# Mutating a minibinder against a Bacillaceae thioesterase

Our target was a thioesterase from Bacillaceae.

Target sequence: MHEFEVNVRFSETDAFGPINNTSYFIYLEEARMKFFEALDLTTDAQPWSFLLASTNCNFTAQGYFNQLLTIRTSLTKVGTKSCDISHEILCSQTGEIIAKGHAVLVCYNFATQKSEPIPEKMKEKLISEIVLH

Starting binder: GVTVRLERTARPNEFRATIRNDDPNLLFAVLQADYVDDGIRKAFILTPPRGEDNAETFRDDDADGSPVEFRLNGRPIRVELSASAASN

Co-folded model of the target and the binder:
């Protein structure tokens, strides 16, 4: 499990103060990027990358301007062409769960313009992360 | 082009959104939906690459003026319900 903190800025809120839904997904995207960086799973030299195929989020509380949020990111499944990521968003100060999310990333090759099986070396790295949790 | 469809399923208050990306100029298309299910705010995003599709099945309260809010590639869109299996 990896934790990423973000301060909520004014531009990330709706006019009355709550965080807008689009901003939550931006925070989750950044949290996934940091998660892969921390695990040395980036693909800069490869013709393929993990692309978001789908994500969803259930919001159980409101987040507001100037809160500090903790975003937890965990790898929950490794498939042939995809992996599943779980997220929790908490108020860092109170520990209140604000949202729970899920994302599916697919291995996509830009040269062939197709989704492809995850290369075996990368798959071994991803599977070892599930075991550590 | 990009095709977005919204259909009712056979279950009450249940819908299926489908997006297909056949636009030669887009590496991926982005469909975001914001809605309310049993009083809980929910959202999903589907991001099919060129030549692919994706879908999400979801429940919406469909109560007085609380429609699903769809965005395609960041812009609000209206998605008309297609004819499909009706609620039983």
């Amino acid at each position: 499990m990896h934790e990423f903190e973000v301060n909520v800025r004014f531009s990330e809120t709706d006019a009355f103060g709550p965080i807008n839904n689009t901003s939550y997904f931006i925070y989750l995207e950044e949290a996934r990027m940091k998660f892969f960086e921390a695990l040395d799973l980036t693909t800069d030299a490869q013709p393929w990358s993990f692309l978001l195929a789908s994500t969803n989020c259930n919001f159980t509380a409101q987040g507001y301007f100037n809160q500090l949020l903790t975003i937890r990111t965990s790898l929950t499944k490794v498939g042939t062409k995809s992996c599943d990521i779980s997220h929790e968003i908490l108020c860092s100060q109170t520990g209140e769960i604000i949202a729970k999310g899920h994302a599916v990333l697919v291995c996509y090759n830009f040269a062939t313009q197709k989704s492809e099986p995850i290369p075996e070396k990368m798959k071994e790295k991803l599977i070892s992360e599930i075991v550590l949790h | 082009g990009v095709t977005v469809r919204l259909e009712r399923t056979a279950r009450p208050n249940e819908f299926r959104a489908t997006i297909r990306n056949d636009d030669p100029n887009l590496l991926f298309a982005v469909l975001q939906a914001d809605y309310v299910d049993d009083g809980i705010r929910k959202a999903f995003i589907l991001t099919p690459p060129r030549g692919e599709d994706n879908a999400e099945t979801f429940r919406d309260d469909d109560a007085d003026g609380s429609p699903v809010e769809f965005r395609l590639n960041g812009r609000p869109i209206r998605v008309e319900l297609s004819a499909s299996a009706a609620s039983n």

We never made or tested these binders, so every structure and binding effect you will see is a prediction.

## Round 1: R41→H

Scoring of R41→H against the target placed it far below the starting design. On the binder's fourth strand, R41 hydrogen-bonded to the target's N21, and both rested against and paired backbones with the target's F59. Histidine kept all of that, so the contacts did not explain the drop.

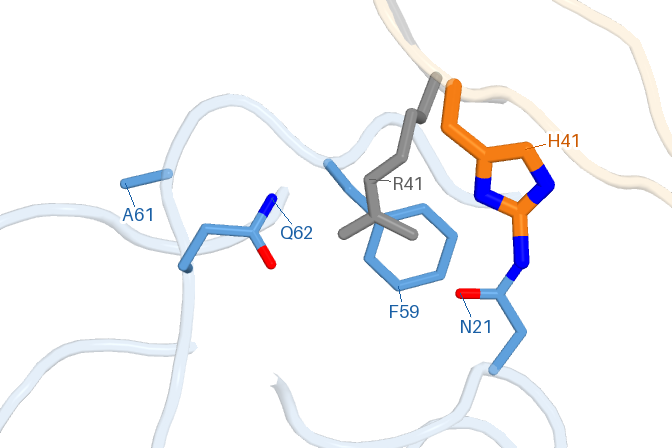
R41→H beside target N21, F59, A61 and Q62, with the old side chain gray, the new one orange and target residues blue. Each close-up shows one of several predicted models, with close polar atoms joined by dashes; some don't hold up in repeat predictions, and the text doesn't count them.

## Round 2: R50→P

Given R50→P, the model expected essentially unaltered binding. In this binder loop, arginine had hydrogen-bonded to the target's Q113, whereas proline leaned on the target's Y108. We seemed to have traded a polar contact for a nonpolar one of similar worth, and the starting design stayed.

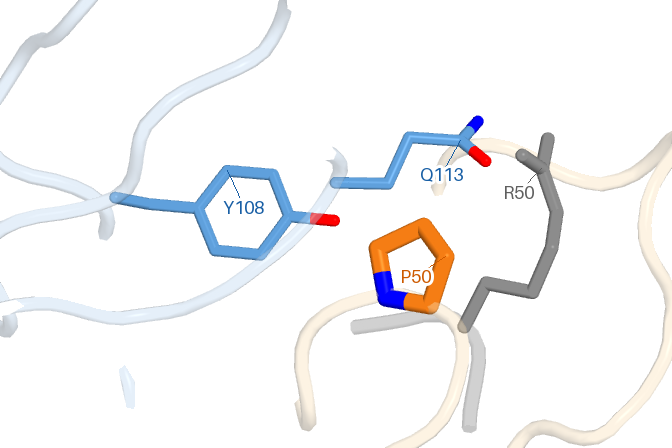
R50→P with target Y108 and Q113.

## Round 3: I45→E

With I45→E in place, the binder appeared to underperform the starting design. On the fourth strand, I45 had nestled against the target's F25 and T55 and paired backbones with T55. The glutamate variant docked differently, with E45 touching the target's G79 and hydrogen-bonding to T80, K81 and S82. Presumably a charge was unwelcome beside the phenylalanine ring.

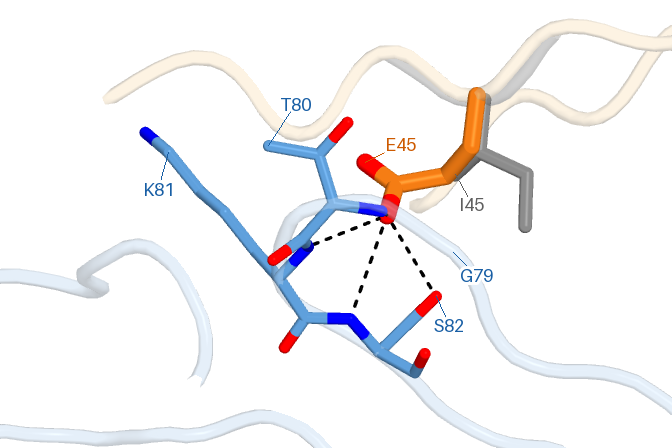
I45→E with target G79, T80, K81 and S82, the old binder laid onto the new pose.

## Round 4: R41→Q

R41→Q probably left the binder holding the target less tightly. Glutamine preserved the backbone pairing with the target's F59, but lost the other contact with that residue and the hydrogen bond to the target's N21, perhaps for lack of reach. A new hydrogen bond from the binder's E52 to the target's S115 apparently could not compensate.

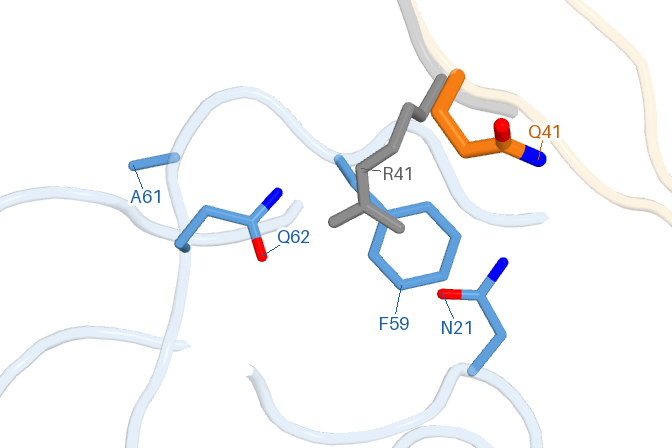
R41→Q with target N21, F59, A61 and Q62.

## Round 5: I45→R

In our computational screen, I45→R was predicted to weaken binding severely. Where isoleucine had sat against the target's F25 and T55, we now had no reliable placement of the binder to inspect. Both signs of charge had fared poorly here, which suggested a need for a nonpolar side chain.

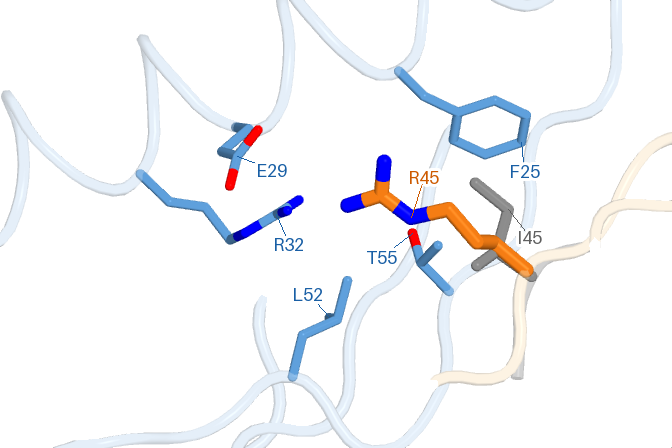
I45→R with target F25, E29, R32, L52 and T55.

## Round 6: A43→E

With A43→E, the modelled complex seemed far more loosely bound. The binder's A43, also on the fourth strand, had tucked its methyl group against the target's F25 while pairing backbones with the target's C57. The variant could not be docked with any certainty. A larger, charged side chain probably did not fit that snug spot.

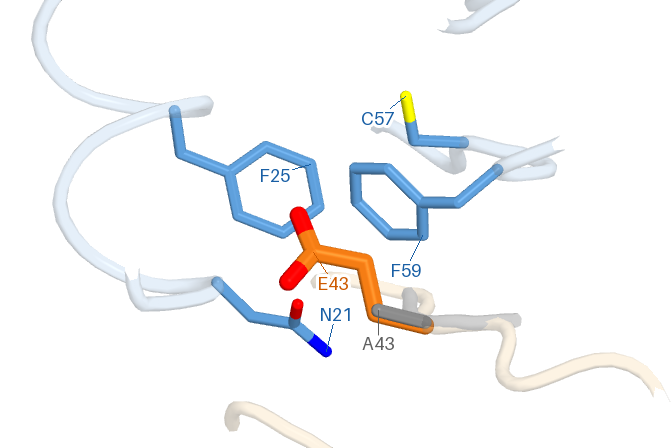
A43→E with target N21, F25, C57 and F59, the variant laid onto the earlier design's pose.

## Round 7: F44→H

Scoring put F44→H below the starting design in predicted binding. Neighbors along a strand point opposite ways, and the binder's F44 lay against the target's N56 rather than F25. Histidine kept that contact, and the binder's I40 gained one with the target's N58. The contacts offered no clear reason, though a smaller, more polar ring may have made a poorer cover.

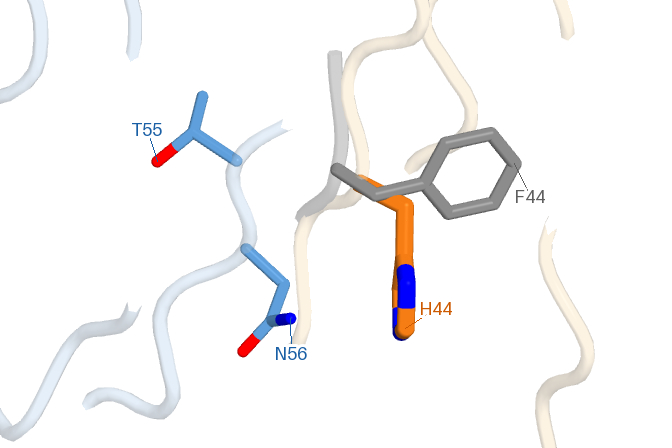
F44→H with target T55 and N56.

## Round 8: F44→Q

Given F44→Q, the model expected diminished binding. Glutamine gave up the contact with the target's N56 and hydrogen-bonded to the backbone of the target's T55 instead. The binder's R50 also lost its bond to the target's Q113. As with histidine, a polar group seemed a poor substitute for a broad nonpolar ring.

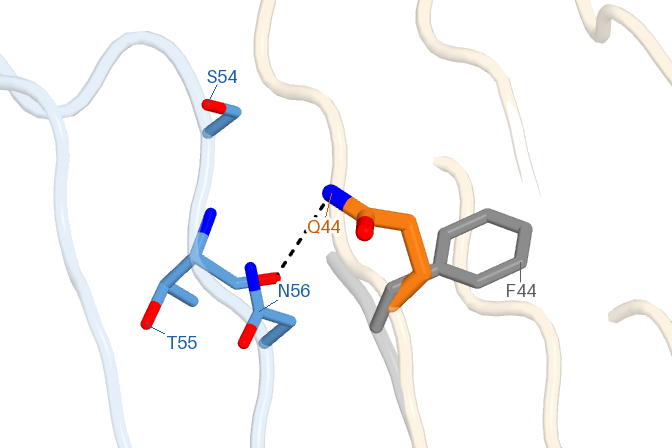
F44→Q with target S54, T55 and N56.

## Round 9: E52→V

With E52→V in place, the binder was predicted to fall short of the starting design. This loop glutamate had only grazed the target's S115, and valine made no lasting contact at all. So faint a contact hardly explained the loss, although valine could never offer the hydrogen bond to serine that we saw in round 4.

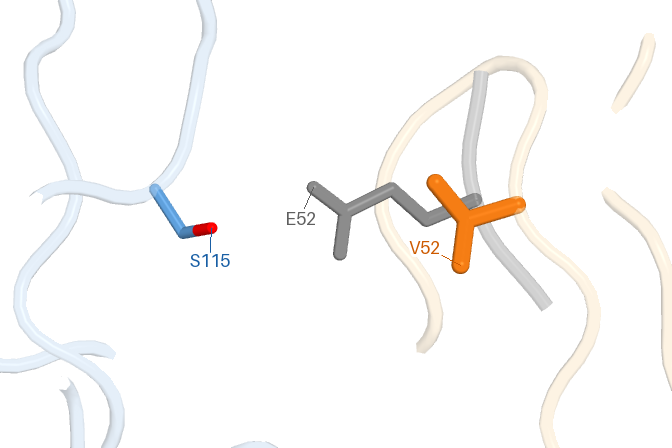
E52→V with target S115.

## Round 10: E56→F

E56→F probably left the binder gripping the target more tightly. On the binder's fifth strand, glutamate had scarcely reached the target's N56. Phenylalanine settled against it, and the binder's E52 gained a hydrogen bond to the target's S115. A flat ring can cover an asparagine's amide, which may have been the benefit. We carried E56→F forward as the best design so far.

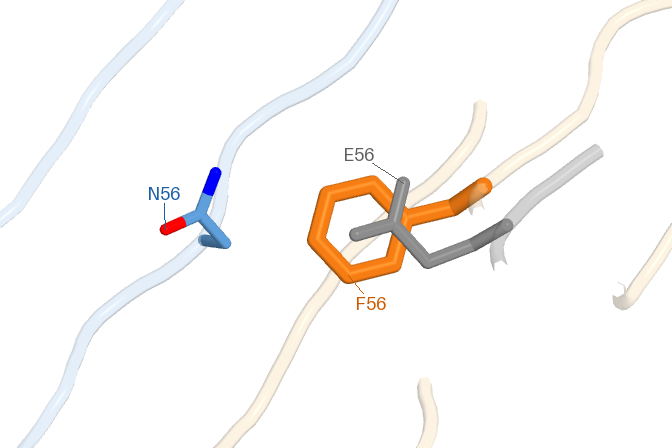
E56→F with target N56.

## Round 11: R50→P

On this new background, R50→P was predicted to strengthen binding. The binder's R50 now only brushed the target's Q113, while proline lay against the target's Y108 and hydrogen-bonded to it through its own backbone. The binder's Q32 also gained contact with the target's F25, though its L46 lost contact with the target's S54, and its T47 lost a bond to the target's L52 backbone.

Why the difference from round 2? Perhaps, with E56→F present, arginine had less to give up and proline sat better against the tyrosine. The best design so far became E56→F/R50→P.

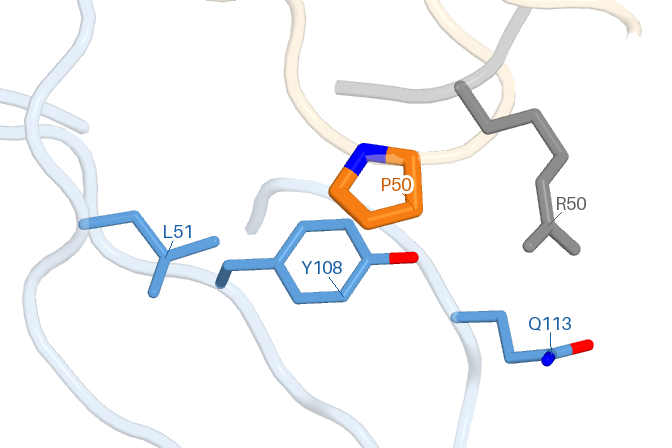
R50→P with target L51, Y108 and Q113.

## Round 12: I40→V

With I40→V, the modelled complex seemed about as tightly bound as the best design so far. On the fourth strand, isoleucine and valine alike only skimmed the target's N58 and F59. Removing one carbon from such a peripheral residue apparently mattered little, and we kept I40.

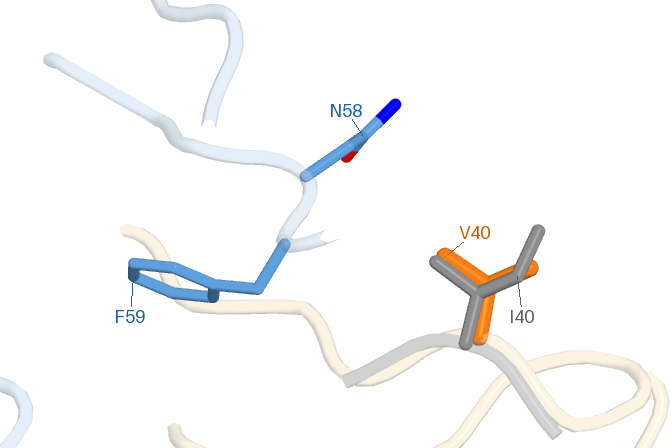
I40→V with target N58 and F59.

## Round 13: P49→H

Scoring of P49→H placed its predicted binding below the best design so far. Histidine retained this loop proline's contact with the target's Y108 and added the target's L51, while the binder's T47 gained bonds to the backbone of the target's L52 and A53. But the binder's P50 lost its hold on Y108, and its E52 lost the bond to the target's S115. The rigid proline had probably been positioning its neighbors.

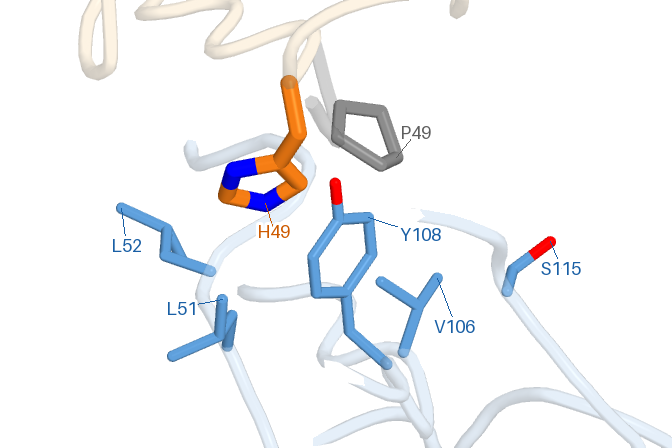
P49→H with target L51, L52, V106, Y108 and S115.

## Round 14: L46→F

Given L46→F, the model expected greatly diminished binding. Leucine, on the fourth strand, had made only glancing contact with the target's A53 and S54. Phenylalanine pressed against S54, and the binder's D34 gained contact with the target's N21, but the binder's F56 came away from the target's N56. The added ring may have crowded out a more useful one.

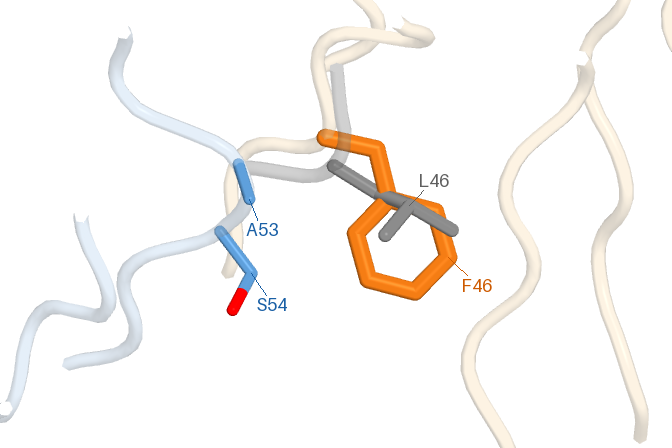
L46→F with target A53 and S54.

## Round 15: R41→M

With R41→M in place, the binder appeared in the model to underperform the best design so far. Methionine kept both interactions with the target's F59, but lost the hydrogen bond that arginine was by then making to the target's A61 backbone. The binder's Q32 also let go of the target's T22 and F25. Histidine, glutamine and methionine had all fallen short, hinting that arginine's combination of length and charge mattered.

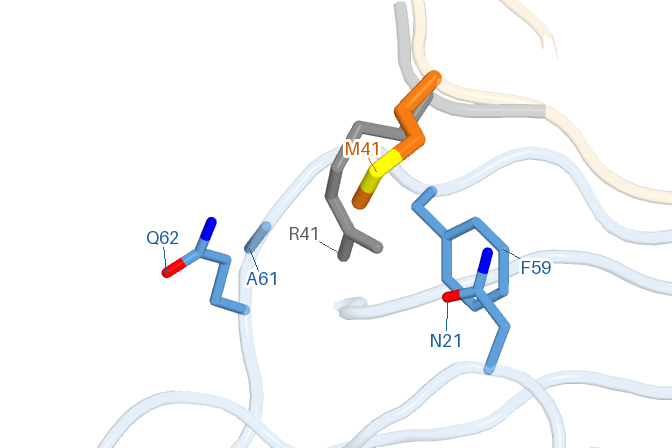
R41→M with target N21, F59, A61 and Q62.

## Round 16: T47→I

T47→I probably made the binder hold the target more tightly. Both residues paired the fourth strand's backbone with the target's A53, but isoleucine also reached the target's L52. It shares threonine's strand-friendly branching while offering a wholly nonpolar surface, which plausibly suited the leucine. The best design so far became E56→F/R50→P/T47→I.

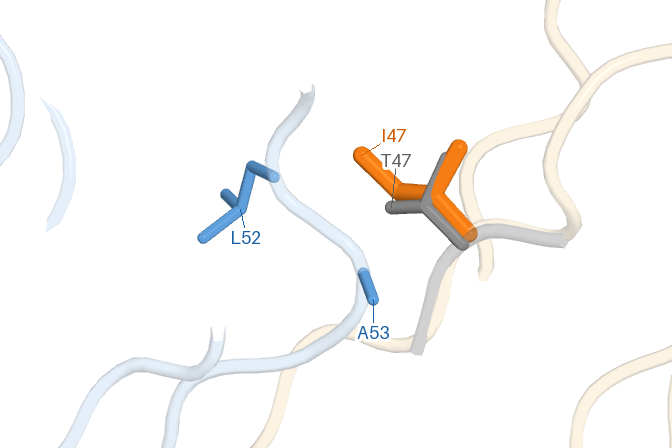
T47→I with target L52 and A53.

## Round 17: F44→E

Our screen predicted that F44→E would weaken binding sharply. Phenylalanine had covered the target's N56, and with glutamate no trustworthy binding arrangement emerged. This fitted the pattern at position 44, where polar replacements seemed costly and a negative charge costlier still.

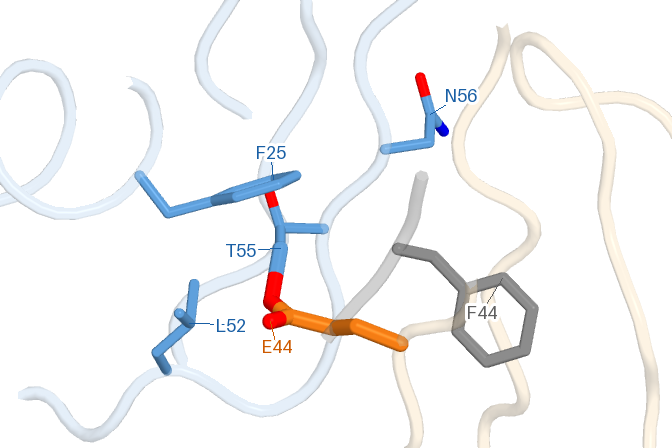
F44→E with target F25, L52, T55 and N56.

## What this target wants from a binder

The overall best design carried E56→F/R50→P/T47→I. It had a confidently modelled interface and far better predicted binding than the start.

Final binder: GVTVRLERTARPNEFRATIRNDDPNLLFAVLQADYVDDGIRKAFILIPPPGEDNAFTFRDDDADGSPVEFRLNGRPIRVELSASAASN

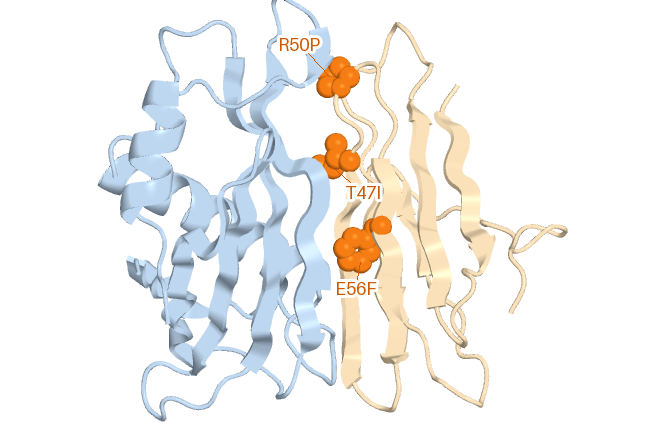
The whole final complex, target pale blue and binder pale orange, with side chains that differ from the start as orange spheres.

So what did the predictions favor? At the center was a strand pairing, with the binder's R41, A43, I45 and I47 bonded backbone to backbone with the target's F59, C57, T55 and A53. The preferred side chains were arginine at 41, near the target's N21 and F59, a small alanine at 43 and isoleucine at 45 against the target's F25, and another isoleucine at 47 against the target's L52.

Around that core, the predictions favored phenylalanines at binder positions 44 and 56 over the target's N56, prolines at 49 and 50 against the target's Y108, and glutamate at 52 beside the target's S115. The proline at 50 helped only once the binder's F56 was present, and position 40 tolerated valine.

They disfavored charge at binder positions 43, 44 and 45, polar substitutes at 44, a bulky ring at 46, and every replacement tried for R41, P49 or E52. A new contact was not enough on its own, since several mutations gained one while giving up others and were predicted to bind less well.